The surface covered by this antibody Fv lay on a bacterial DUF433 domain-containing protein and comprised a pair of short strands, the loop joining them and an adjacent helical face.

Target sequence: MSISIVAEPAPLTVDADGVIRVGGTRVTLDTIVAAFLDGATAEEIAQQYPSLDLADIYAAISYYLRHRPEVEAYLQQRRRLAEEVRRENERRFAPHGVRARLLARRQRRG

Starting Fv: VH: EVQLVESGGGLVQPGGSLRLSCAASGFDFSLYTISWVRQAPGKGLEWVASIHPANGDTDYADSVKGRFTISADTSKNTAYLQMNSLRAEDTAVYYCARSLPEVRLLTLWGQGTLVTVSS VL: DIQMTQSPSSLSASVGDRVTITCRASQDIDNFLAWYQQKPGKAPKLLIYSAKILQSGVPSRFSGSGSGTDFTLTISSLQPEDFATYYCQQLDSSPYTFGQGTKVEIK

A model of the two together, with the target as the first chain:
């Protein structure tokens, strides 16, 4: 009997808003990468986010380390989108539709 | 290994149609935005179309809008570019490339497939 | 659309020379810029992202600088394998446009 070496997909999914989440949970790739860059071990991250399996945390970190340009560009865009939402809220748009306007702007940006 | 492979290029007459395929292997296709980028002989790179992995939203360059359709079949790990009403200026090598959603940093490219539109 | 203008369109230089290629954006794109190298008959290859950060495996003779509207790719000591065409691409907003390219010939 021999072990078959098969590529395993990263435990990452993307939702309709373009947000990458880890291990079938609501925890984002952003959260895992930020904690890792702040010096947390995967074990420390698992303690902070009990919904995550340790294997999925390691796999997310491995994905980041193997795909740094893609992930860093993604995280930069995520920060830009978060800043736009904050500015829209500060402009006191009380009516519904702030998220819809942001999503329309995001689609035009690409 | 991790790769993208284009196929379906060839010679076609003006006004004709052609369908390109972009087959992914070694990674989960559904995580990535797939883009087509073309390069006319001796010319620079031009983005053509992109498809968002989760919601299927598409975007097109003005030069191809209404004539080209990008699609994806996640069960086959493959994206497609249906090209209709082809013109001589569509002659190019067509590359597919991937990026994470919301960005177009193209870190993985296919080898390209040549489309020639000529009488 | 953001227009990306590269200079020069082509250049010839000797092995060992310092080569500088510039890329100018029609509006402020912060550091959202990538550089690609393309050799004849091959797909483009990413060299630099975020204006200044080298992709893994790229020789240290390559460097990027700039922010805002003016960006520079520098090859500190040109090697024979650096014969290629170089493209910048802005990643600030859709459509994510490319510069027209700079062809580098070794002479």
């Amino acid at each position: 009997m021999s072990i078959s070496i098969v590529a395993e997909p990263a435990p990452l999914t993307v939702d309709a808003d373009g947000v990458i989440r880890v291990g079938g949970t609501r925890v984002t790739l952003d959260t895992i990468v930020a904690a890792f860059l702040d010096g947390a071990t995967a074990e420390e991250i698992a303690q902070q986010y009990p919904s995550l399996d340790l294997a999925d945390i390691y796999a997310a970190i491995s994905y980041y380390l193997r795909h740094r340009p893609e992930v860093e560009a993604y995280l930069q865009q995520r920060r830009r989108l978060a800043e736009e939402v904050r500015r829209e809220n500060e402009r006191r748009f009380a009516p519904h539709g702030v998220r819809a306007r942001l999503l329309a702007r995001r689609q035009r940006r690409g | 290994e991790v790769q993208l492979v284009e196929s379906g290029g060839g010679l076609v007459q003006p006004g004709g149609s052609l369908r390109l395929s972009c087959a992914a292997s070694g990674f989960d296709f559904s995580l990535y935005t797939i883009s087509w980028v073309r390069q006319a002989p001796g010319k620079g790179l031009e983005w053509v179309a992109s498809i968002h992995p989760a919601n299927g939203d598409t975007d097109y360059a003005d030069s191809v809008k209404g004539r080209f359709t990008i699609s994806a079949d996640t069960s086959k790990n493959t994206a497609y570019l249906q090209m209709n009403s082809l013109r001589a200026e569509d002659t190019a090598v067509y590359y597919c490339a991937r990026s994470l959603p919301e960005v177009r940093l193209l870190t993985l490219w296919g080898q390209g497939t040549l489309v020639t539109v000529s009488s | 659309d953001i227009q990306m203008t590269q200079s020069p369109s082509s250049l010839s230089a000797s092995v060992g020379d310092r080569v500088t290629i510039t890329c100018r954006a029609s509006q402020d794109i912060d550091n959202f810029l990538a550089w690609y190298q393309q050799k004849p008959g091959k797909a483009p290859k990413l060299l630099i992202y975020s204006a200044k950060i080298l992709q893994s495996g790229v020789p240290s003779r390559f460097s990027g600088s700039g922010s805002g509207t003016d960006f520079t790719l520098t090859i500190s000591s040109l090697q024979p394998e650096d014969f290629a065409t170089y493209y910048c691409q802005q990643l600030d907003s859709s459509p994510y446009t490319f510069g027209q390219g700079t062809k580098v010939e070794i002479k």

Effects were inferred by comparing how modelled interfaces scored, so all structures and outcomes were computed rather than measured. Binder residues carry the prefix HC (heavy chain) or LC (light chain), and unprefixed residues belong to the target. Numbering is sequential along each chain and follows no antibody scheme.

In the starting model, CDR-H1 and CDR-H2 covered the strand region, CDR-H3 reached from Val14 and Ile20 across to the helical face, and the LC met that face between Pro69 and Arg80. Each variant was made from the running best, initially this Fv.

## Variant 1: HC D28N

HC D28N reduced predicted binding and was not kept. HC Asp28, in CDR-H1, had only grazed Pro9, yet replacing its carboxylate with an amide left the Fv without a reliable placement. So marginal a contact did not explain the loss.

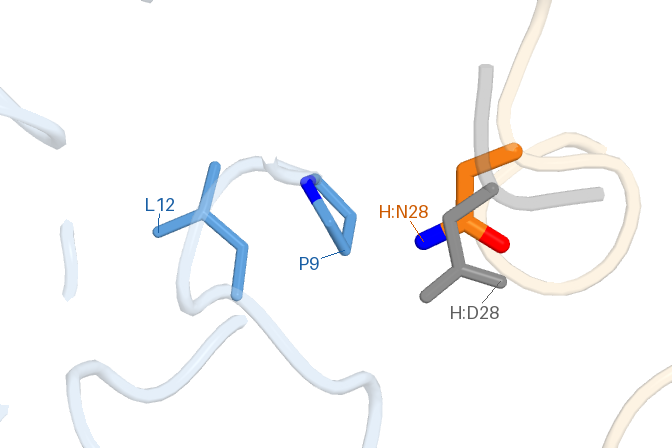
HC D28N near Pro9 and Leu12, with the old side chain in gray, the new one in orange and target residues in blue. The close-ups each come from a single predicted structure, whose polar contacts are dashed; the discussion ignores those that don't recur across predictions.

## Variant 2: HC S30Y + LC L91Q

HC S30Y + LC L91Q was computed to be unfavorable and was discarded. HC Ser30 (CDR-H1) had lightly touched Val14, as LC Leu91 (CDR-L3) had Arg80. No dependable complex emerged to show whether added bulk at the first site or added polarity at the second was responsible.

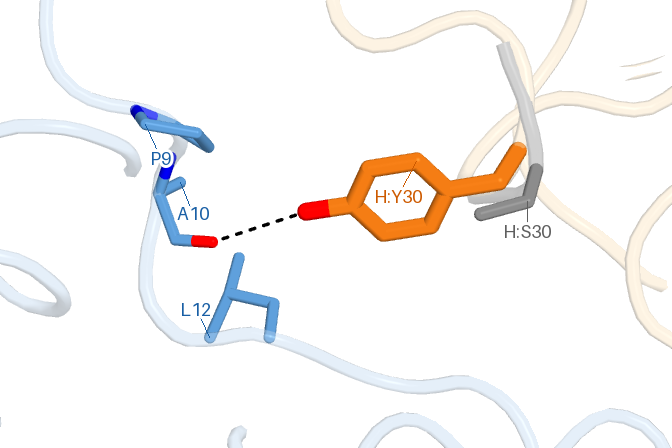
HC S30Y with Pro9, Ala10 and Leu12.

## Variant 3: LC S50A

LC S50A underperformed the starting Fv in silico and was dropped. LC Ser50, in CDR-L2, had sat just within reach of Gln76. Its hydroxyl may have suited that polar neighbor better than a methyl group, although the variant's binding mode was unresolved.

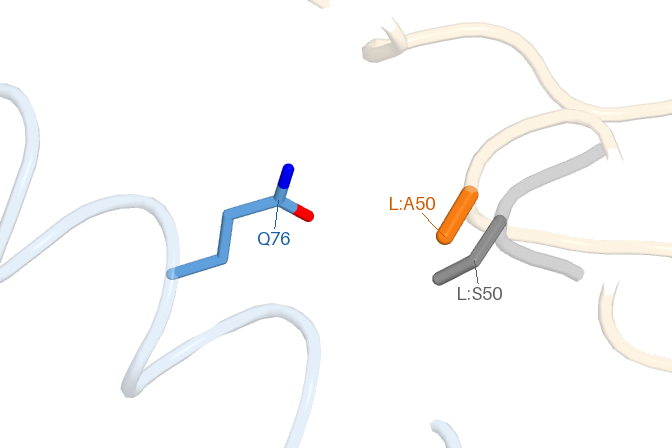
LC S50A beside Gln76.

## Variant 4: HC S99F + LC F32W

The predicted effect of HC S99F + LC F32W was strongly negative, and neither mutation was retained. LC Phe32 (CDR-L1) had rested against Gln76 and Arg80, whereas HC Ser99 (CDR-H3) had no persistent target contact. The larger indole may have crowded the helix, or the new phenyl ring may have distorted CDR-H3, but the model was too uncertain to tell.

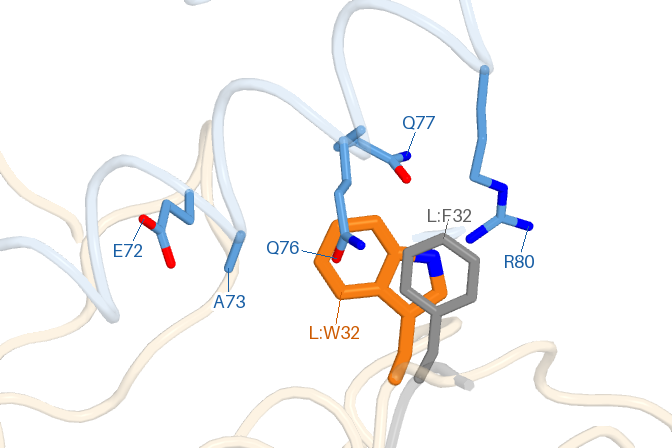
LC F32W overlaid on the earlier pose, with Ala73, Gln76, Gln77 and Arg80.

## Variant 5: HC S99V + LC S93F

HC S99V + LC S93F was predicted to be highly deleterious and was rejected. Neither serine, in CDR-H3 and CDR-L3 respectively, had steadily engaged the target, and the variant found no clear orientation, so contacts offered no explanation. Both larger residues tried at HC position 99 accompanied large losses, hinting at limited room, but neither was tested alone.

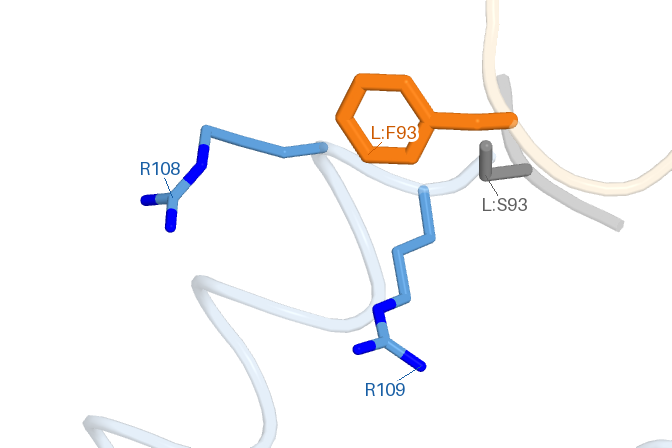
LC S93F superposed on the earlier pose, with Arg108 and Arg109.

## Variant 6: HC R98Q + LC Y49E

HC R98Q + LC Y49E sharply reduced predicted binding and was set aside. HC Arg98 (CDR-H3) had formed a salt bridge with Glu70, while the framework residue LC Tyr49 lay against Pro69 and hydrogen-bonded to Glu72. The new contacts could not be assigned, but removing a positive charge and adding a negative one probably suited this acidic patch poorly.

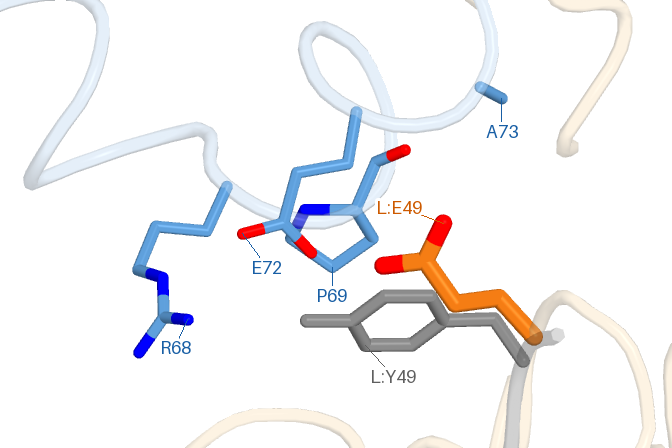
LC Y49E placed on the earlier pose, with Arg68, Pro69, Glu72 and Ala73.

## Variant 7: HC L100S + HC V103T

HC L100S + HC V103T was computed to be very unfavorable, leaving the starting Fv as the running best. Within CDR-H3, HC Leu100 had nestled among Ile20, Glu70, Val71 and Tyr74, and HC Val103 had met Ala73 and Gln77. The variant could not be placed reliably, plausibly because hydroxyl-bearing side chains gave up hydrophobic packing where strand and helix met.

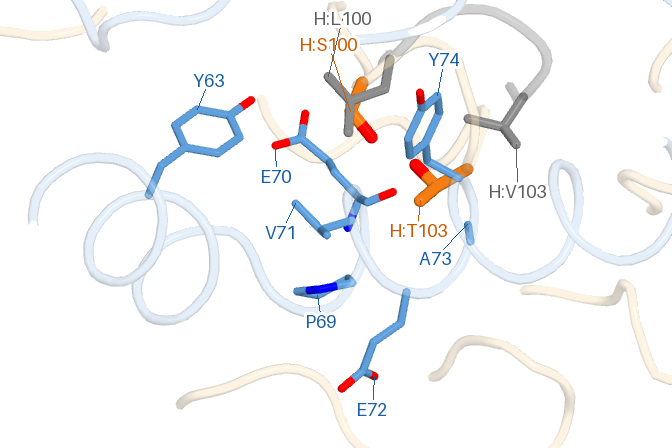
HC L100S + HC V103T overlaid on the earlier pose, with Glu70, Val71, Ala73 and Tyr74.

## Variant 8: HC R104G

HC R104G improved predicted binding and became the running best. Neither arginine nor glycine at this CDR-H3 position made lasting contact with the target. However, neighboring HC Val103 exchanged Gln77 for Tyr74, and HC Leu31 gained Val14. Removing a long, charged side chain may have let the loop settle more closely onto nonpolar surface.

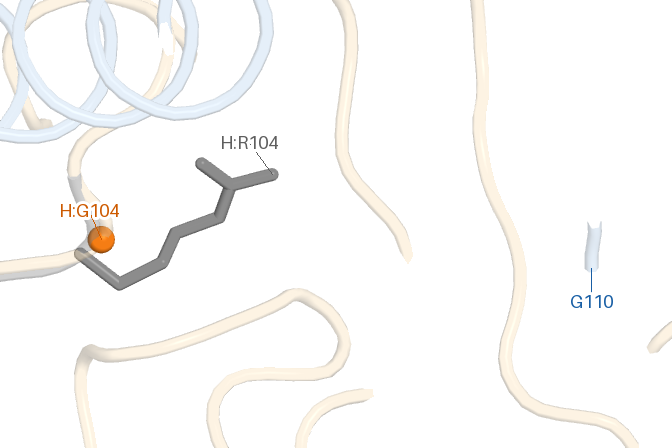
HC R104G with Gly110 of the target.

## Variant 9: HC L31R + LC S50D

HC L31R + LC S50D greatly underperformed the running best in silico and was discarded. HC Leu31 (CDR-H1) had occupied a hydrophobic patch formed by Leu12, Val14, Ile20 and Tyr63, and LC Ser50 by then hydrogen-bonded to Gln76. Burying a charge in that patch would probably be costly, but with no credible complex, a contribution from the aspartate could not be excluded.

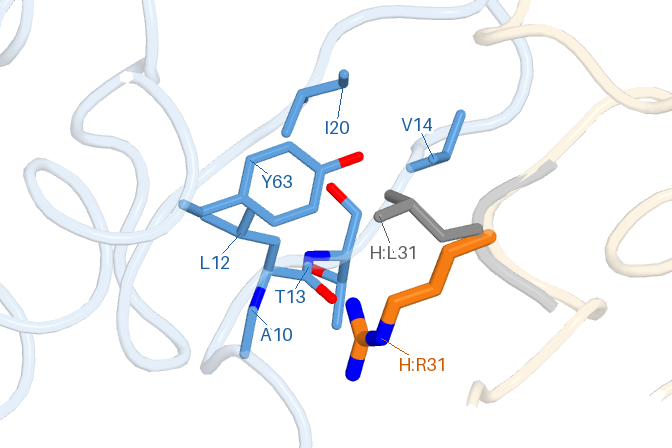
HC L31R superposed on the earlier pose, with Leu12, Val14, Ile20 and Tyr63.

## Variant 10: LC Q55E

For LC Q55E the predicted effect was negative, and variant 8 remained the running best. Glutamine and glutamate at this CDR-L2 position both merely brushed Pro69, so the contacts did not account for the difference.

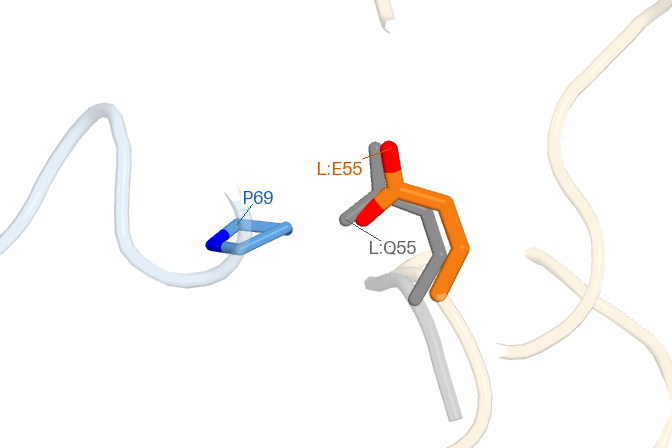
LC Q55E beside Pro69.

## Variant 11: HC N55R + HC E102G

HC N55R + HC E102G was predicted to be beneficial, and both mutations were carried forward. In CDR-H2, HC Arg55 preserved the asparagine's hydrogen bond to the Ala16 backbone and also leaned on Gly18. In CDR-H3, HC Glu102 had skimmed Gly18 and Gln77, and glycine kept only the latter contact. HC His52 replaced HC Ala54 against Val14. This variant alone could not apportion the gain.

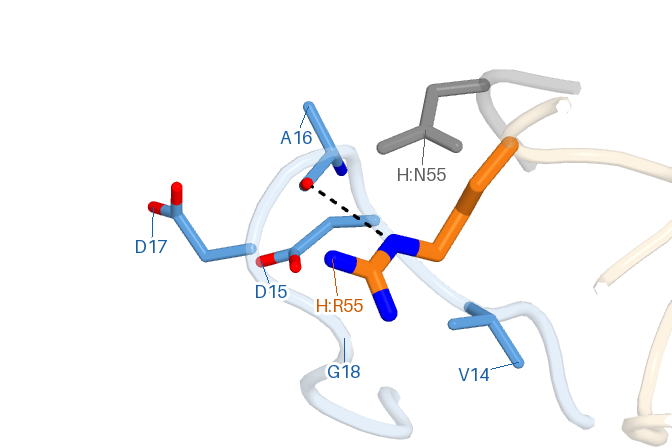
HC N55R with the target segment from Val14 to Gly18.

## Variant 12: HC R55N

The reversion HC R55N left predicted binding essentially unchanged, so the arginine stayed. Asparagine made the same backbone hydrogen bond and lay against Ala16 instead of Gly18, which HC Pro101 picked up. The LC lost some packing at Pro69 and Glu72. The near tie suggested that HC E102G had supplied most of the preceding gain, perhaps through added flexibility or removal of a negative charge.

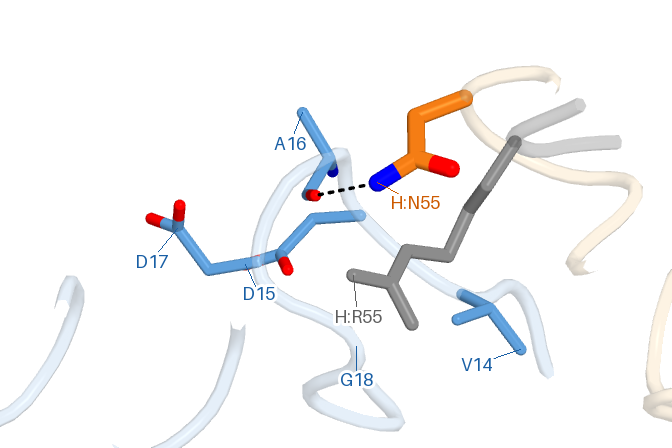
HC R55N with Val14, Asp15, Ala16, Asp17 and Gly18.

## Variant 13: HC D28I + HC L105Y

Predicted binding was greatly reduced by HC D28I + HC L105Y, which was not adopted. HC Ile28 gained packing against Ala10. HC Leu105 (CDR-H3) had covered Pro69 and Ala73, but tyrosine retained only Ala73. The Fv shifted, rearranging CDR-H2 contacts and separating LC Phe32 from Gln77. The ring may have been too bulky for this helical site, although its effect was not isolated.

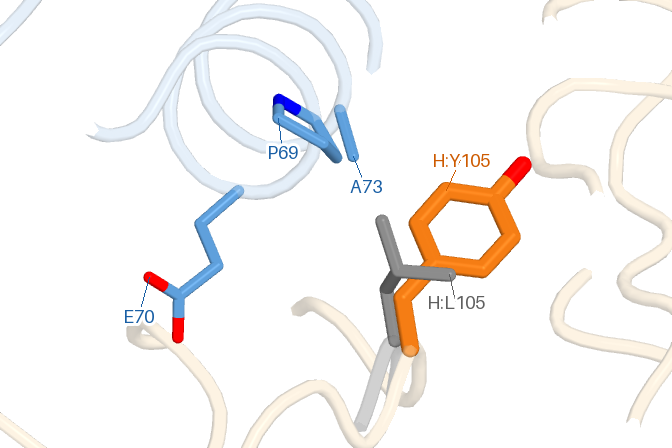
HC L105Y with Pro69, Glu70 and Ala73.

## Variant 14: HC Y32M + LC S94Y

HC Y32M + LC S94Y had a large negative predicted effect and was dropped. HC Tyr32 (CDR-H1) had hydrogen-bonded to Tyr63, an interaction methionine is ill equipped to replace. LC Ser94 (CDR-L3) had no stable target partner. No trustworthy structure resulted, and either the lost bond or the added bulk could have mattered.

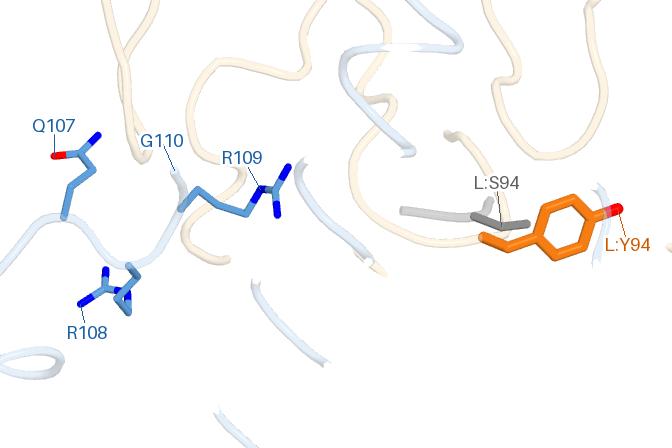
LC S94Y placed on the earlier pose, with Gln107, Arg108, Arg109 and Gly110.

## Variant 15: HC R55F + LC Y49S

HC R55F + LC Y49S was predicted to be deleterious, and variant 11 remained the running best. HC Phe55 spread over Val14, Asp15 and Ala16 but lost the backbone hydrogen bond. LC Ser49 scarcely reached Pro69 and gave up the tyrosine's packing and hydrogen bond with Glu72. The new nonpolar contacts apparently did not offset these losses.

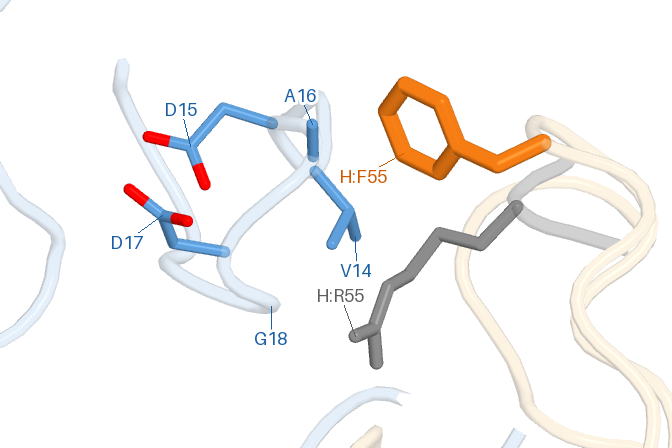
HC R55F with target residues Val14 through Gly18.

## Variant 16: LC Q55E + LC D92M

LC Q55E + LC D92M outperformed the running best in silico and replaced it. In CDR-L3, LC Met92 forfeited the aspartate's salt bridge with Arg80 but packed against that residue, kept the backbone hydrogen bond to it and added another to Gln77. LC Glu55 still only grazed Pro69. In CDR-H2, HC Pro53 and HC Ala54 took over Val14 from HC His52, and HC Arg55 moved its packing from Gly18 to Ala16. Because LC Q55E alone had been unfavorable, methionine was the likelier source of the gain, though it was never tested singly and the background had changed.

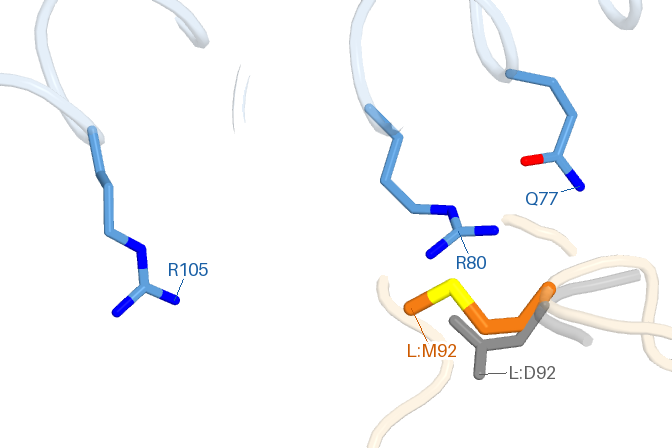
LC D92M with Gln77, Arg80 and Arg105.

## Final design and target preferences

Variant 16 was the best overall, with predicted binding greatly improved over the start. It carried HC N55R + HC E102G + HC R104G + LC Q55E + LC D92M.

Final Fv: VH: EVQLVESGGGLVQPGGSLRLSCAASGFDFSLYTISWVRQAPGKGLEWVASIHPARGDTDYADSVKGRFTISADTSKNTAYLQMNSLRAEDTAVYYCARSLPGVGLLTLWGQGTLVTVSS VL: DIQMTQSPSSLSASVGDRVTITCRASQDIDNFLAWYQQKPGKAPKLLIYSAKILESGVPSRFSGSGSGTDFTLTISSLQPEDFATYYCQQLMSSPYTFGQGTKVEIK

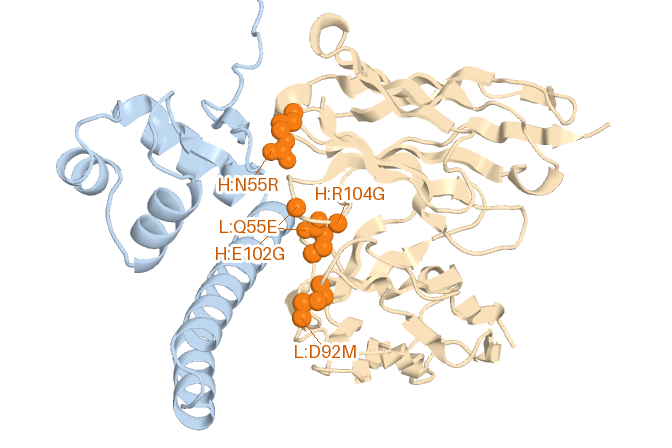
The final complex, with the target in pale blue, the binder in pale orange and side chains that differ from the start as orange spheres.

The predictions favored a hydrophobic center: HC Leu31 on the patch around Ile20 and Tyr63, HC Leu100 between strand and helix, HC Pro101 on Val14, and aliphatic HC Val103 and HC Leu105 around Ala73. Around it they favored matched polar groups, namely cationic HC Arg98 at Glu70, HC Tyr32 at Tyr63, LC Tyr49 at Glu72, LC Ser50 at Gln76, and a hydrogen-bond donor, asparagine or arginine, at HC position 55 for the Ala16 backbone. At Arg80, packing by LC Phe32 and LC Met92 with a backbone hydrogen bond sufficed without a salt bridge. Glycine was preferred to the original charged residues at HC positions 102 and 104, despite little direct contact.

The models disfavored variants that put charge or polarity into the hydrophobic center, placed an acid opposite Glu72, removed the hydrogen-bonding tyrosines, or enlarged HC Ser99, HC Leu105 or LC Phe32. These cautions came from paired mutations and were therefore less certain for any single position.